Engineer: An arginine on one helix of the target, paired with two binder aspartates, marks this site. The target is a bacterial DUF4258 domain-containing protein, and the binder is a nanobody, each numbered sequentially.

Target: MNFIISAHAMQRSTERGIPREMIEEILSNPDKIIDDESGEDGQKVYQSLFTFSNEKTYLVQVFVNVSSEPLVVKTTYRTSKLNKYYES

Starting binder: QWQLVESGGGLVQAGGSLRLSCTASGFTVEDYDVGWYRQTAGNEREWVATIMDWGETNYADSVKGRFTISRDNAKNTVYLQMNSLKPEDTAVYYCATDYNRARGEREYWGQGTPVTVSS

A model of the two together, with the target as the first chain:
Amino acid sequence: MNFIISAHAMQRSTERGIPREMIEEILSNPDKIIDDESGEDGQKVYQSLFTFSNEKTYLVQVFVNVSSEPLVVKTTYRTSKLNKYYES
Amino acid sequence: QWQLVESGGGLVQAGGSLRLSCTASGFTVEDYDVGWYRQTAGNEREWVATIMDWGETNYADSVKGRFTISRDNAKNTVYLQMNSLKPEDTAVYYCATDYNRARGEREYWGQGTPVTVSS
Repeated sequence: MNFIISAHAMQRSTERGIPREMIEEILSNPDKIIDDESGEDGQKVYQSLFTFSNEKTYLVQVFVNVSSEPLVVKTTYRTSKLNKYYES
Repeated sequence: QWQLVESGGGLVQAGGSLRLSCTASGFTVEDYDVGWYRQTAGNEREWVATIMDWGETNYADSVKGRFTISRDNAKNTVYLQMNSLKPEDTAVYYCATDYNRARGEREYWGQGTPVTVSS
């Protein structure tokens, strides 16, 4: 998969401990893709759940502009708040 | 309503230490990521450190080994312990809570606490 991670997305990934390999996995095999309702046309949110070594499950979200080639990763999030962001 | 209030800033000599506090009201700090950021005049805010909702911490390279972020859930407060201070650490320091934005989540920022490190 061909993509670019924006400088902003790289900074957010660093702040939240989201390695590049995890972004690649999410882009290749997301659990869900939803529209980014706060973004422009062509903005998607790729969502996947990961269980980390502490046996806790986290939602990782990758915000993507899919209207271009290569894809552009605009920002990322990691959160333990699954009910708030994944199931609703 | 959600509020964050920073305190603990001041004037300190290079090599010295300060501890900043960020006290929250209206929400529980352990439920969200809380970060420290700093800003000098004419520049954008720079990320310093984050404590995630599950307790893991991360630091900017410029402060690793000198700064420690921590959380006291009983006091609903996040701390930034700043050691081995340098003049380049001079800035207004802000705490901010998580802006995880699947659906229009908002950022909440404190008013800032100024830190001056003299040589």

Analyst: Every structure and outcome here is a computer prediction, not a measurement.

Engineer: Binder Asp33 and Arg101 form salt bridges with target Arg16 and Asp36, and Asn58 hydrogen-bonds to the target's Thr14 and Glu15 backbone. Would p.Asp33Glu, p.Asn58Asp and p.Arg101Ile compromise the hold?

Analyst: Likely yes, severely. No reliable pose emerges, so the cause is unclear.

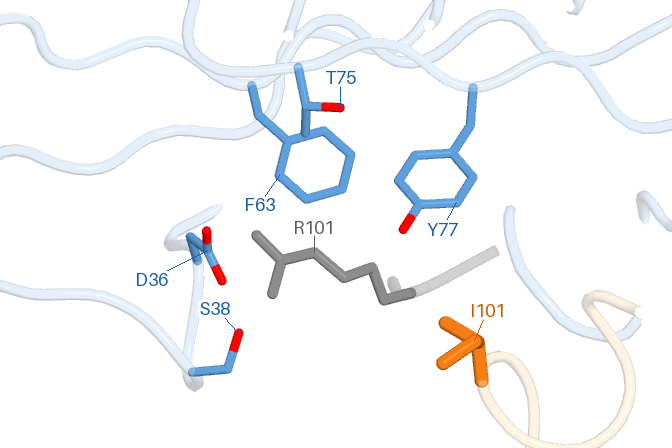
p.Arg101Ile overlaid on the earlier pose, with the old side chain gray, the new orange, and target residues including Asp36 and Phe63 blue. The close-ups each come from a single predicted structure, whose polar contacts are dashed; a bond that most other predictions lack is treated as absent in the text.

Engineer: Binder Asp31 pairs with target Lys81, and Asp53 hydrogen-bonds to target Thr79 and Ser80. Tell me whether p.Asp31Leu with p.Asp53Leu affects binding.

Analyst: It seems to: predicted binding weakens greatly. The pose is uncertain, but leucine side chains cannot make those polar contacts.

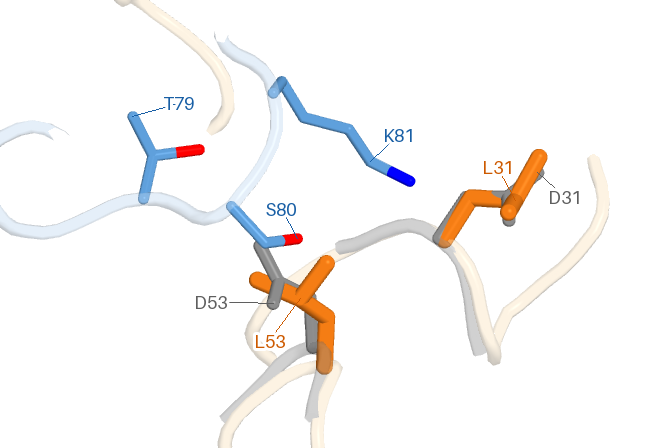
p.Asp31Leu and p.Asp53Leu overlaid near target Thr79, Ser80 and Lys81.

Engineer: Next to Asp53, binder Trp54 rests against target Tyr58, Arg78 and Thr79, while Arg103 grazes target Glu37. Would p.Asp53Pro, p.Trp54Ile and p.Arg103Phe make the binder better?

Analyst: Probably not; it looks worse, with no dependable pose to explain why.

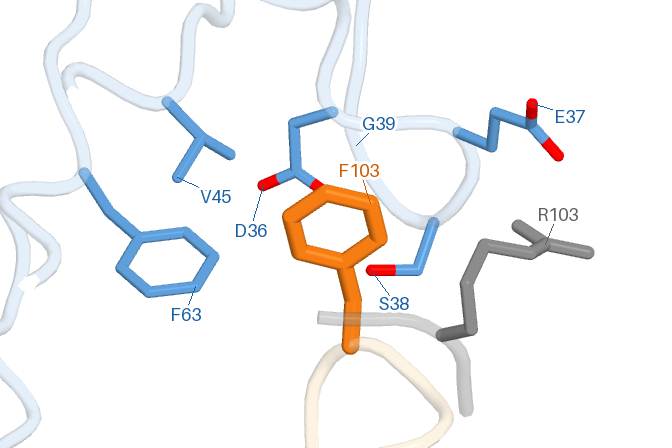
p.Arg103Phe overlaid near target Asp36, Glu37 and Ser38.

Engineer: Glu105, in the binder's CDR3 loop, has no steady partner. Does p.Glu105His give better affinity than the parent sequence has?

Analyst: Yes, far better predicted affinity, and this becomes the parent sequence. His105 lies against target Phe63 and Thr75, a strand surface that probably suits a ring better than a carboxylate. Binder Tyr32 and Glu107 also gain hydrogen bonds to target Lys84 and His8.

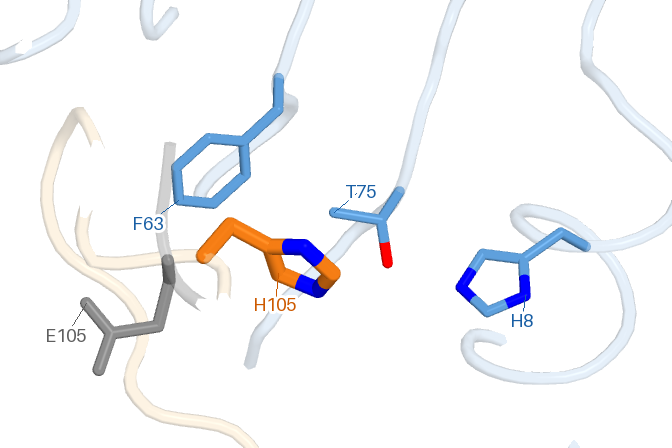
p.Glu105His near target His8, Phe63 and Thr75, with the old binder overlaid.

Engineer: Binder Asp53 still bonds to target Thr79 and Ser80, and Asn58 to the target's Thr14 backbone. Does the design with p.Asp53Gln and p.Asn58His bind more tightly?

Analyst: No, much less tightly, as modelled. Gln53 bonds to target Tyr77 instead, and His58 leans on target Glu15. Losing the original hydrogen bonds probably hurts.

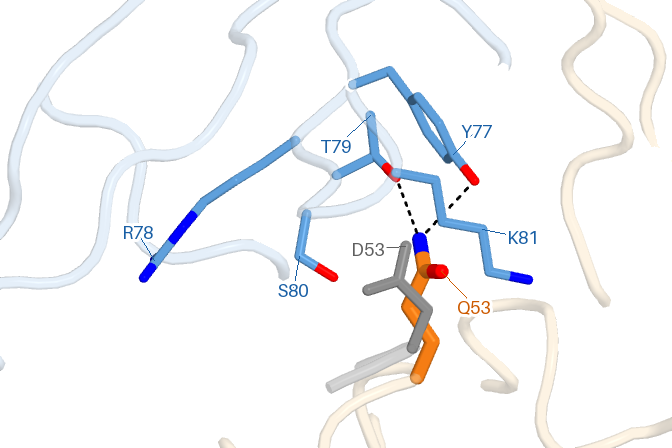
p.Asp53Gln near target Tyr77, Thr79 and Ser80.

Engineer: Binder Trp54 bonds to target Tyr58 and covers Arg78 through Ser80; binder Asn100 touches target Tyr77 and Tyr85. Would p.Trp54Gly with p.Asn100Ile compromise the hold?

Analyst: Likely yes, badly. Gly54 makes a backbone bond to target Lys56 and Ile100 adds target Phe63, but neither appears to replace the broad indole surface.

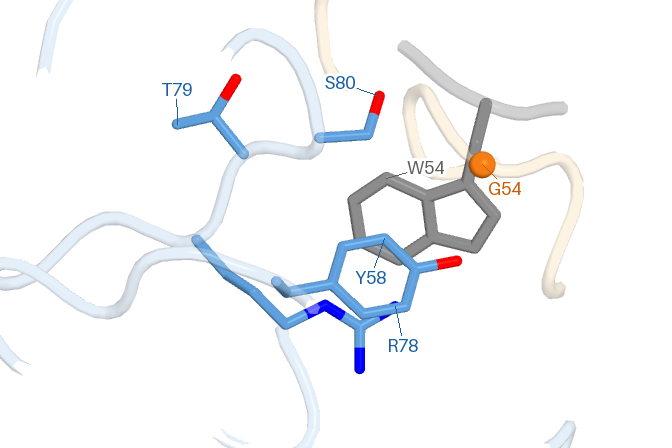
p.Trp54Gly near target Tyr58 and Arg78.

Engineer: Binder Arg101 now lies against target Tyr85. Tell me whether p.Arg101Ile alone affects binding.

Analyst: It doesn't appear to in the prediction, so the parent sequence stays. Isoleucine keeps that contact, suggesting the charge is dispensable.

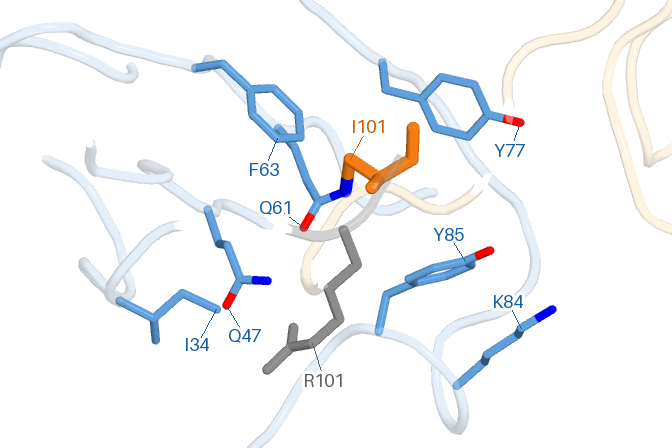
p.Arg101Ile near target Lys84 and Tyr85.

Engineer: Binder Tyr32 bonds to target Lys84, Asn100 meets the two target tyrosines, and Gly104 skims target Glu37. Would p.Tyr32Leu, p.Asn100Ile and p.Gly104Ser improve the binder?

Analyst: Probably not; it looks worse. Ile100 reaches target Phe63 and Ser104 presses on Glu37, but Leu32 loses the Lys84 bond, which may outweigh both.

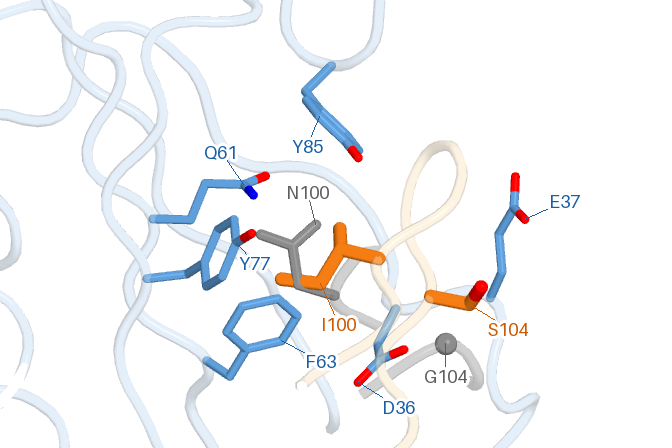
p.Asn100Ile and p.Gly104Ser near target Glu37, Phe63 and Tyr77.

Engineer: Do p.Asp53Gly, p.Arg101Lys and p.Gly104Lys, at positions facing target Ser80, Tyr85 and Glu37 respectively, give better affinity?

Analyst: No, far poorer predicted affinity, without a trustworthy pose. Removing Asp53's hydrogen bonds is one plausible cause.

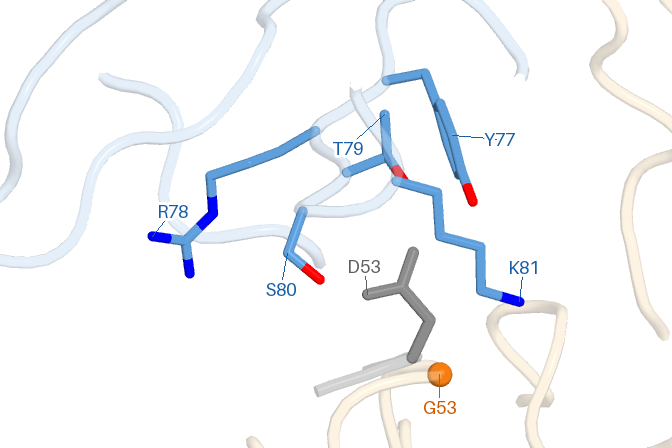
p.Asp53Gly near target Thr79 and Ser80.

Engineer: At the first two of those contacts, does the design with p.Asp53Ser and p.Arg101Lys bind more tightly?

Analyst: No, it is expected to bind much less tightly. Lys101 touches target Lys84 and Tyr85, but Ser53 finds no stable partner, perhaps being too short to stand in for aspartate.

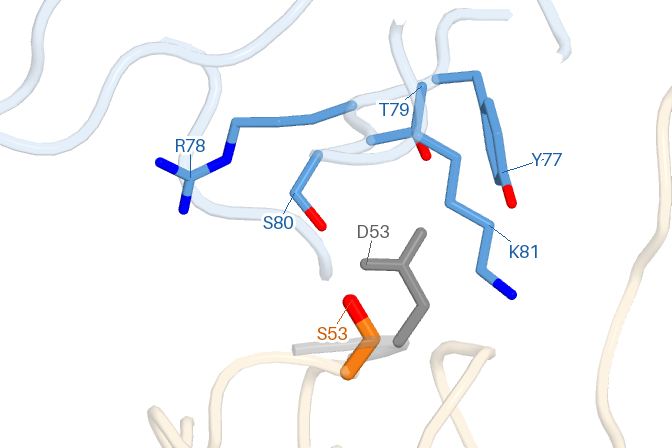
p.Asp53Ser near target Thr79, Ser80 and Lys81.

Engineer: Binder Tyr32 and Asp53 hold their hydrogen bonds, and Arg103 rests on target Glu37. Would p.Tyr32Ala, p.Asp53Ser and p.Arg103Pro compromise the hold?

Analyst: Likely yes, greatly. Pro103 fits against target Asp36 and Glu37, but the bonds to target Lys84, Thr79 and Ser80 vanish, probably the larger effect.

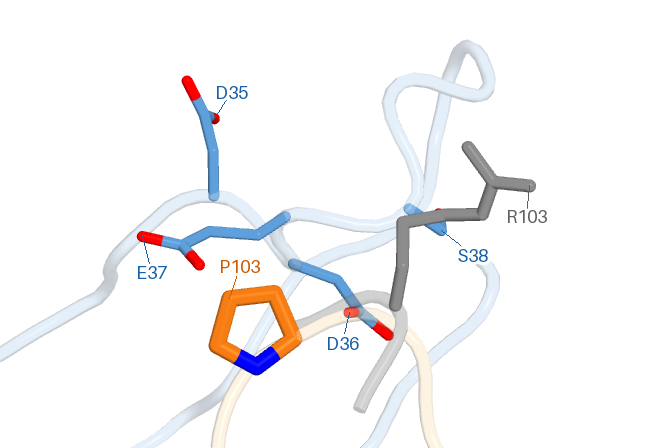
p.Arg103Pro near target Asp36 and Glu37.

Engineer: Binder Asn58 bonds to target Thr14, Ala102 brushes target Asp36, and His105 covers target Phe63 and Thr75. Tell me whether p.Asn58His, p.Ala102Arg and p.His105Trp affect binding.

Analyst: They seem to: computed binding weakens. His58 bonds to the target's Glu15 backbone, and Arg102 makes little contact. Trp105 keeps Thr75 but trades Phe63 for target His8 and Lys74, possibly because it is too bulky.

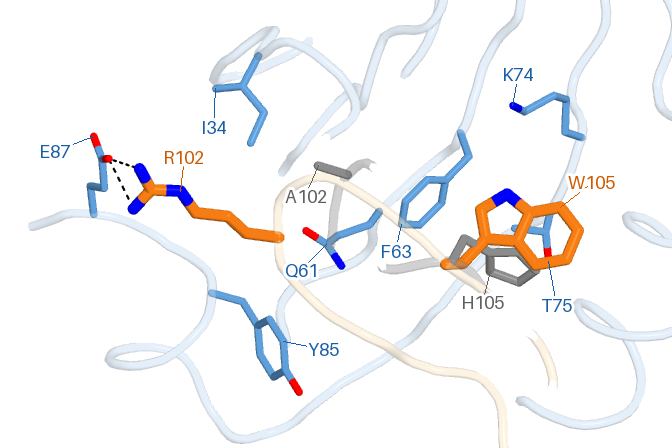
p.Ala102Arg and p.His105Trp near target Ile34, Phe63 and Lys74, with the old binder overlaid.

Engineer: Binder Asp31 pairs with target Lys81, and Ala102 hardly reaches target Asp36. Do p.Asp31Glu and p.Ala102Pro give better affinity?

Analyst: Yes, better predicted affinity, and both join the parent sequence. The longer Glu31 pairs with target Lys84, while Pro102 meets target Tyr85 and may stiffen CDR3. Either could be responsible.

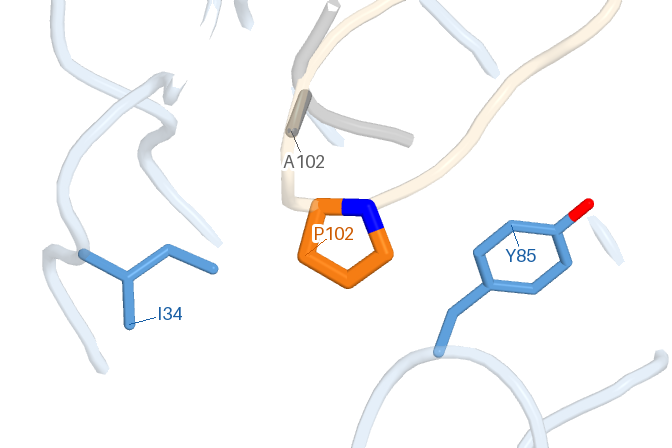
p.Ala102Pro near target Ile34 and Tyr85, with the old binder overlaid.

Engineer: Binder Tyr32 bonds to target Lys84, and Thr50 grazes target Glu15. Does the design with p.Tyr32Phe and p.Thr50Ser bind more tightly?

Analyst: No, far less tightly, as modelled. Ser50 still grazes Glu15, but Phe32 loses the Lys84 bond and binder Asn58 lets go of target Thr14. The tyrosine hydroxyl may matter, though its effect isn't isolated.

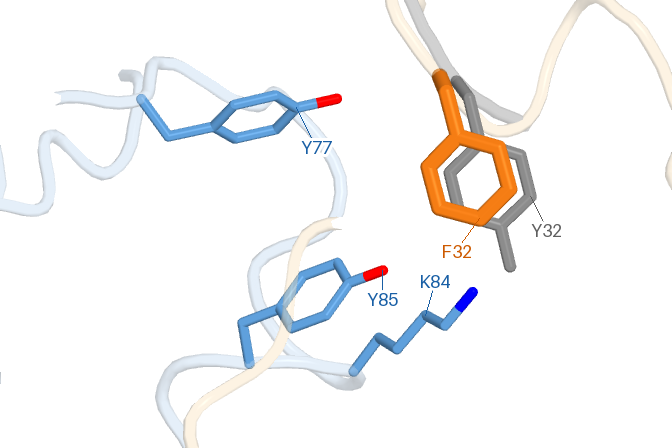
p.Tyr32Phe near target Tyr77, Lys84 and Tyr85.

Engineer: Binder Asn100 contacts target Tyr77 and Tyr85, Arg101 skims target Phe63 and Tyr85, and Arg103 grips target Glu37 by charge and backbone. Would p.Asn100Ile, p.Arg101Gly and p.Arg103Gly make the binder better?

Analyst: Probably, yes, and all three carry forward. Ile100 adds Phe63, Gly101 makes little contact, and Gly103 keeps the Glu37 backbone bond. A hydrophobic side chain plausibly suits this aromatic patch, but Ile100 also appears in two poorer designs, so the accompanying edits matter.

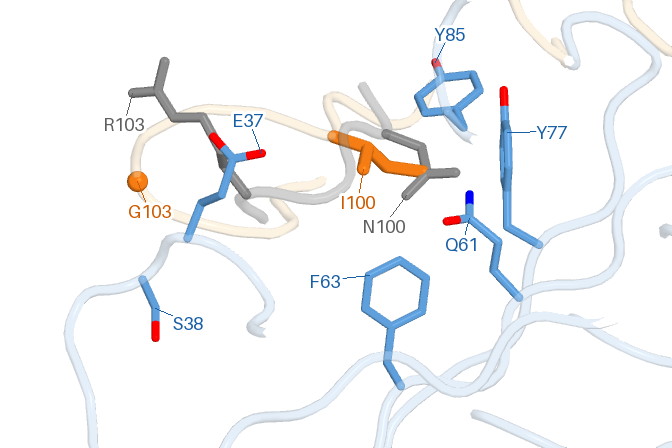
p.Asn100Ile and p.Arg103Gly near target Glu37, Phe63, Tyr77 and Tyr85.

Engineer: Binder Asp33 pairs with target Arg16, Glu30 brushes target Lys81, and Gly101 skims target Asp36 and Glu37. Do p.Glu30Asp, p.Asp33Glu and p.Gly101Asp give better affinity?

Analyst: No, much poorer predicted affinity. Asp30 gains a backbone bond to Lys81, and Asp101 touches little. Glu33 keeps Arg16 but approaches target Glu15, suggesting charge repulsion.

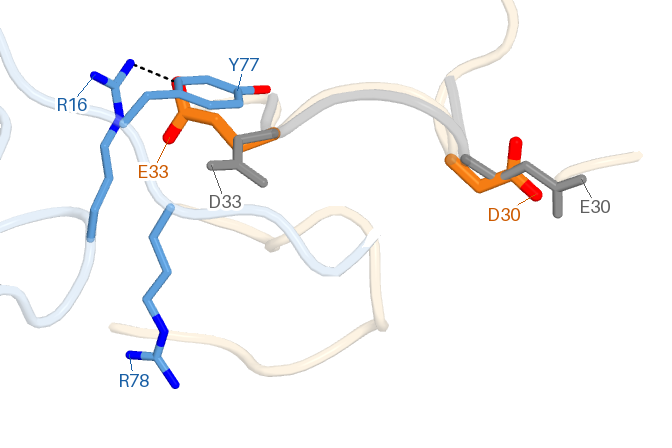
p.Asp33Glu and p.Glu30Asp with target Arg16, Tyr77 and Arg78.

Engineer: Binder Ile100 sits on the aromatic patch, Gly103 bonds to target Glu37, and Glu107 engages target His8 and Arg12. Does the design with p.Ile100Tyr, p.Gly103Tyr and p.Glu107Tyr bind more tightly?

Analyst: No, far less tightly in the prediction. Tyr100 adds target Gln61, and Tyr107 bonds to target His8 and Thr75. Losing the Glu37 backbone bond and Glu107's salt bridge may cost more.

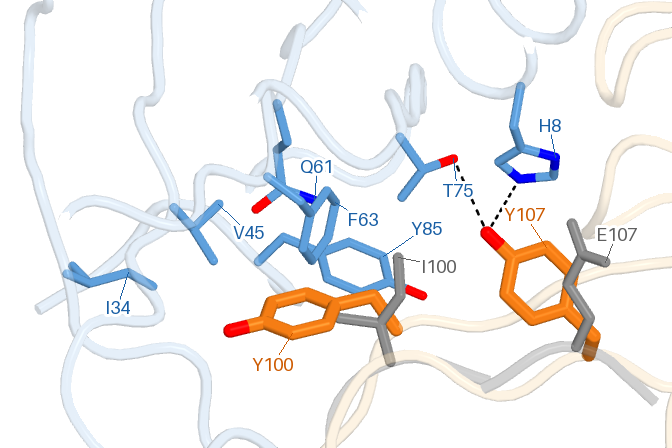
p.Ile100Tyr and p.Glu107Tyr near target His8, Gln61 and Thr75.

Engineer: Binder Asp33 holds target Arg16 and Tyr77, while Glu56 grazes target Asn54 and Arg78. Would p.Asp33Trp with p.Glu56Trp compromise the hold?

Analyst: Likely yes, severely. Both rings lean on Arg16, apparently a poor substitute for the salt bridge.

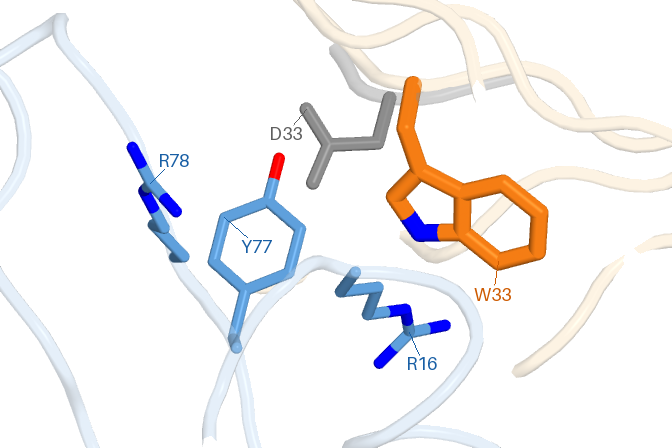
p.Asp33Trp near target Arg16 and Tyr77.

Engineer: Binder Glu31 now only brushes target Lys81 and Lys84, Asn58 bonds to the target's Thr14 and Glu15 backbone, and Glu107 pairs with target Arg12. Tell me whether p.Glu31Asp, p.Asn58Glu and p.Glu107Ile affect binding.

Analyst: They seem to: predicted binding weakens sharply. No pose is reliable, though glutamate lacks asparagine's hydrogen-bond donor and isoleucine cannot form a salt bridge.

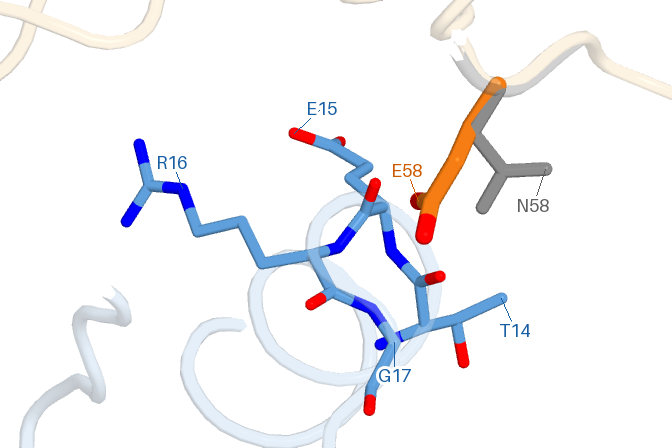
p.Asn58Glu overlaid near target Thr14, Glu15 and Arg16.

Engineer: Which design is best overall?

Analyst: The one carrying p.Asp31Glu, p.Asn100Ile, p.Arg101Gly, p.Ala102Pro, p.Arg103Gly and p.Glu105His. It is predicted to bind far better than the start, with a confidently modelled interface.

Final binder: QWQLVESGGGLVQAGGSLRLSCTASGFTVEEYDVGWYRQTAGNEREWVATIMDWGETNYADSVKGRFTISRDNAKNTVYLQMNSLKPEDTAVYYCATDYIGPGGHREYWGQGTPVTVSS

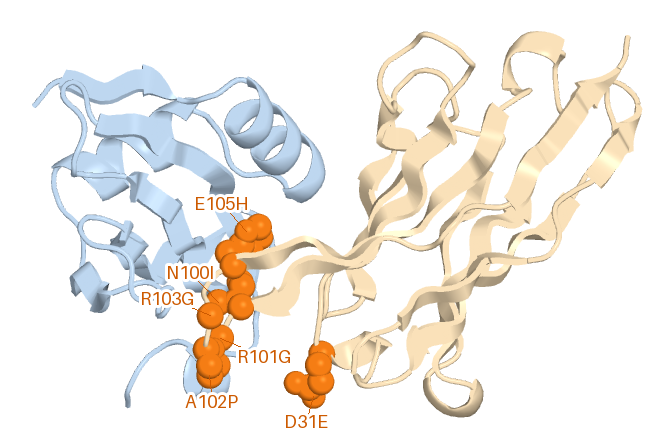
The final complex, with the target pale blue, the binder pale orange and the changed side chains as orange spheres.

Engineer: What does this target want from a binder?

Analyst: The predictions favor histidine at binder position 105, against target Phe63 and Thr75, the only gain traced to a single edit. They also favor isoleucine at 100 on the aromatic patch, tryptophan at 54 against target Tyr58, and glycines at 103 and 104 bonding to the target's Glu37 backbone.

Around these, they favor aspartates at 33 and 98 for target Arg16, glutamate at 107 for target Arg12, and hydrogen bonds from binder Tyr32, Asp53 and Asn58. Framework Tyr37 and Trp47 cover target Glu15.

They disfavor designs that replace binder Asp53, Tyr32 or Asn58, shrink Trp54, or enlarge Asp33, although each of those warnings rests on edits made in combination.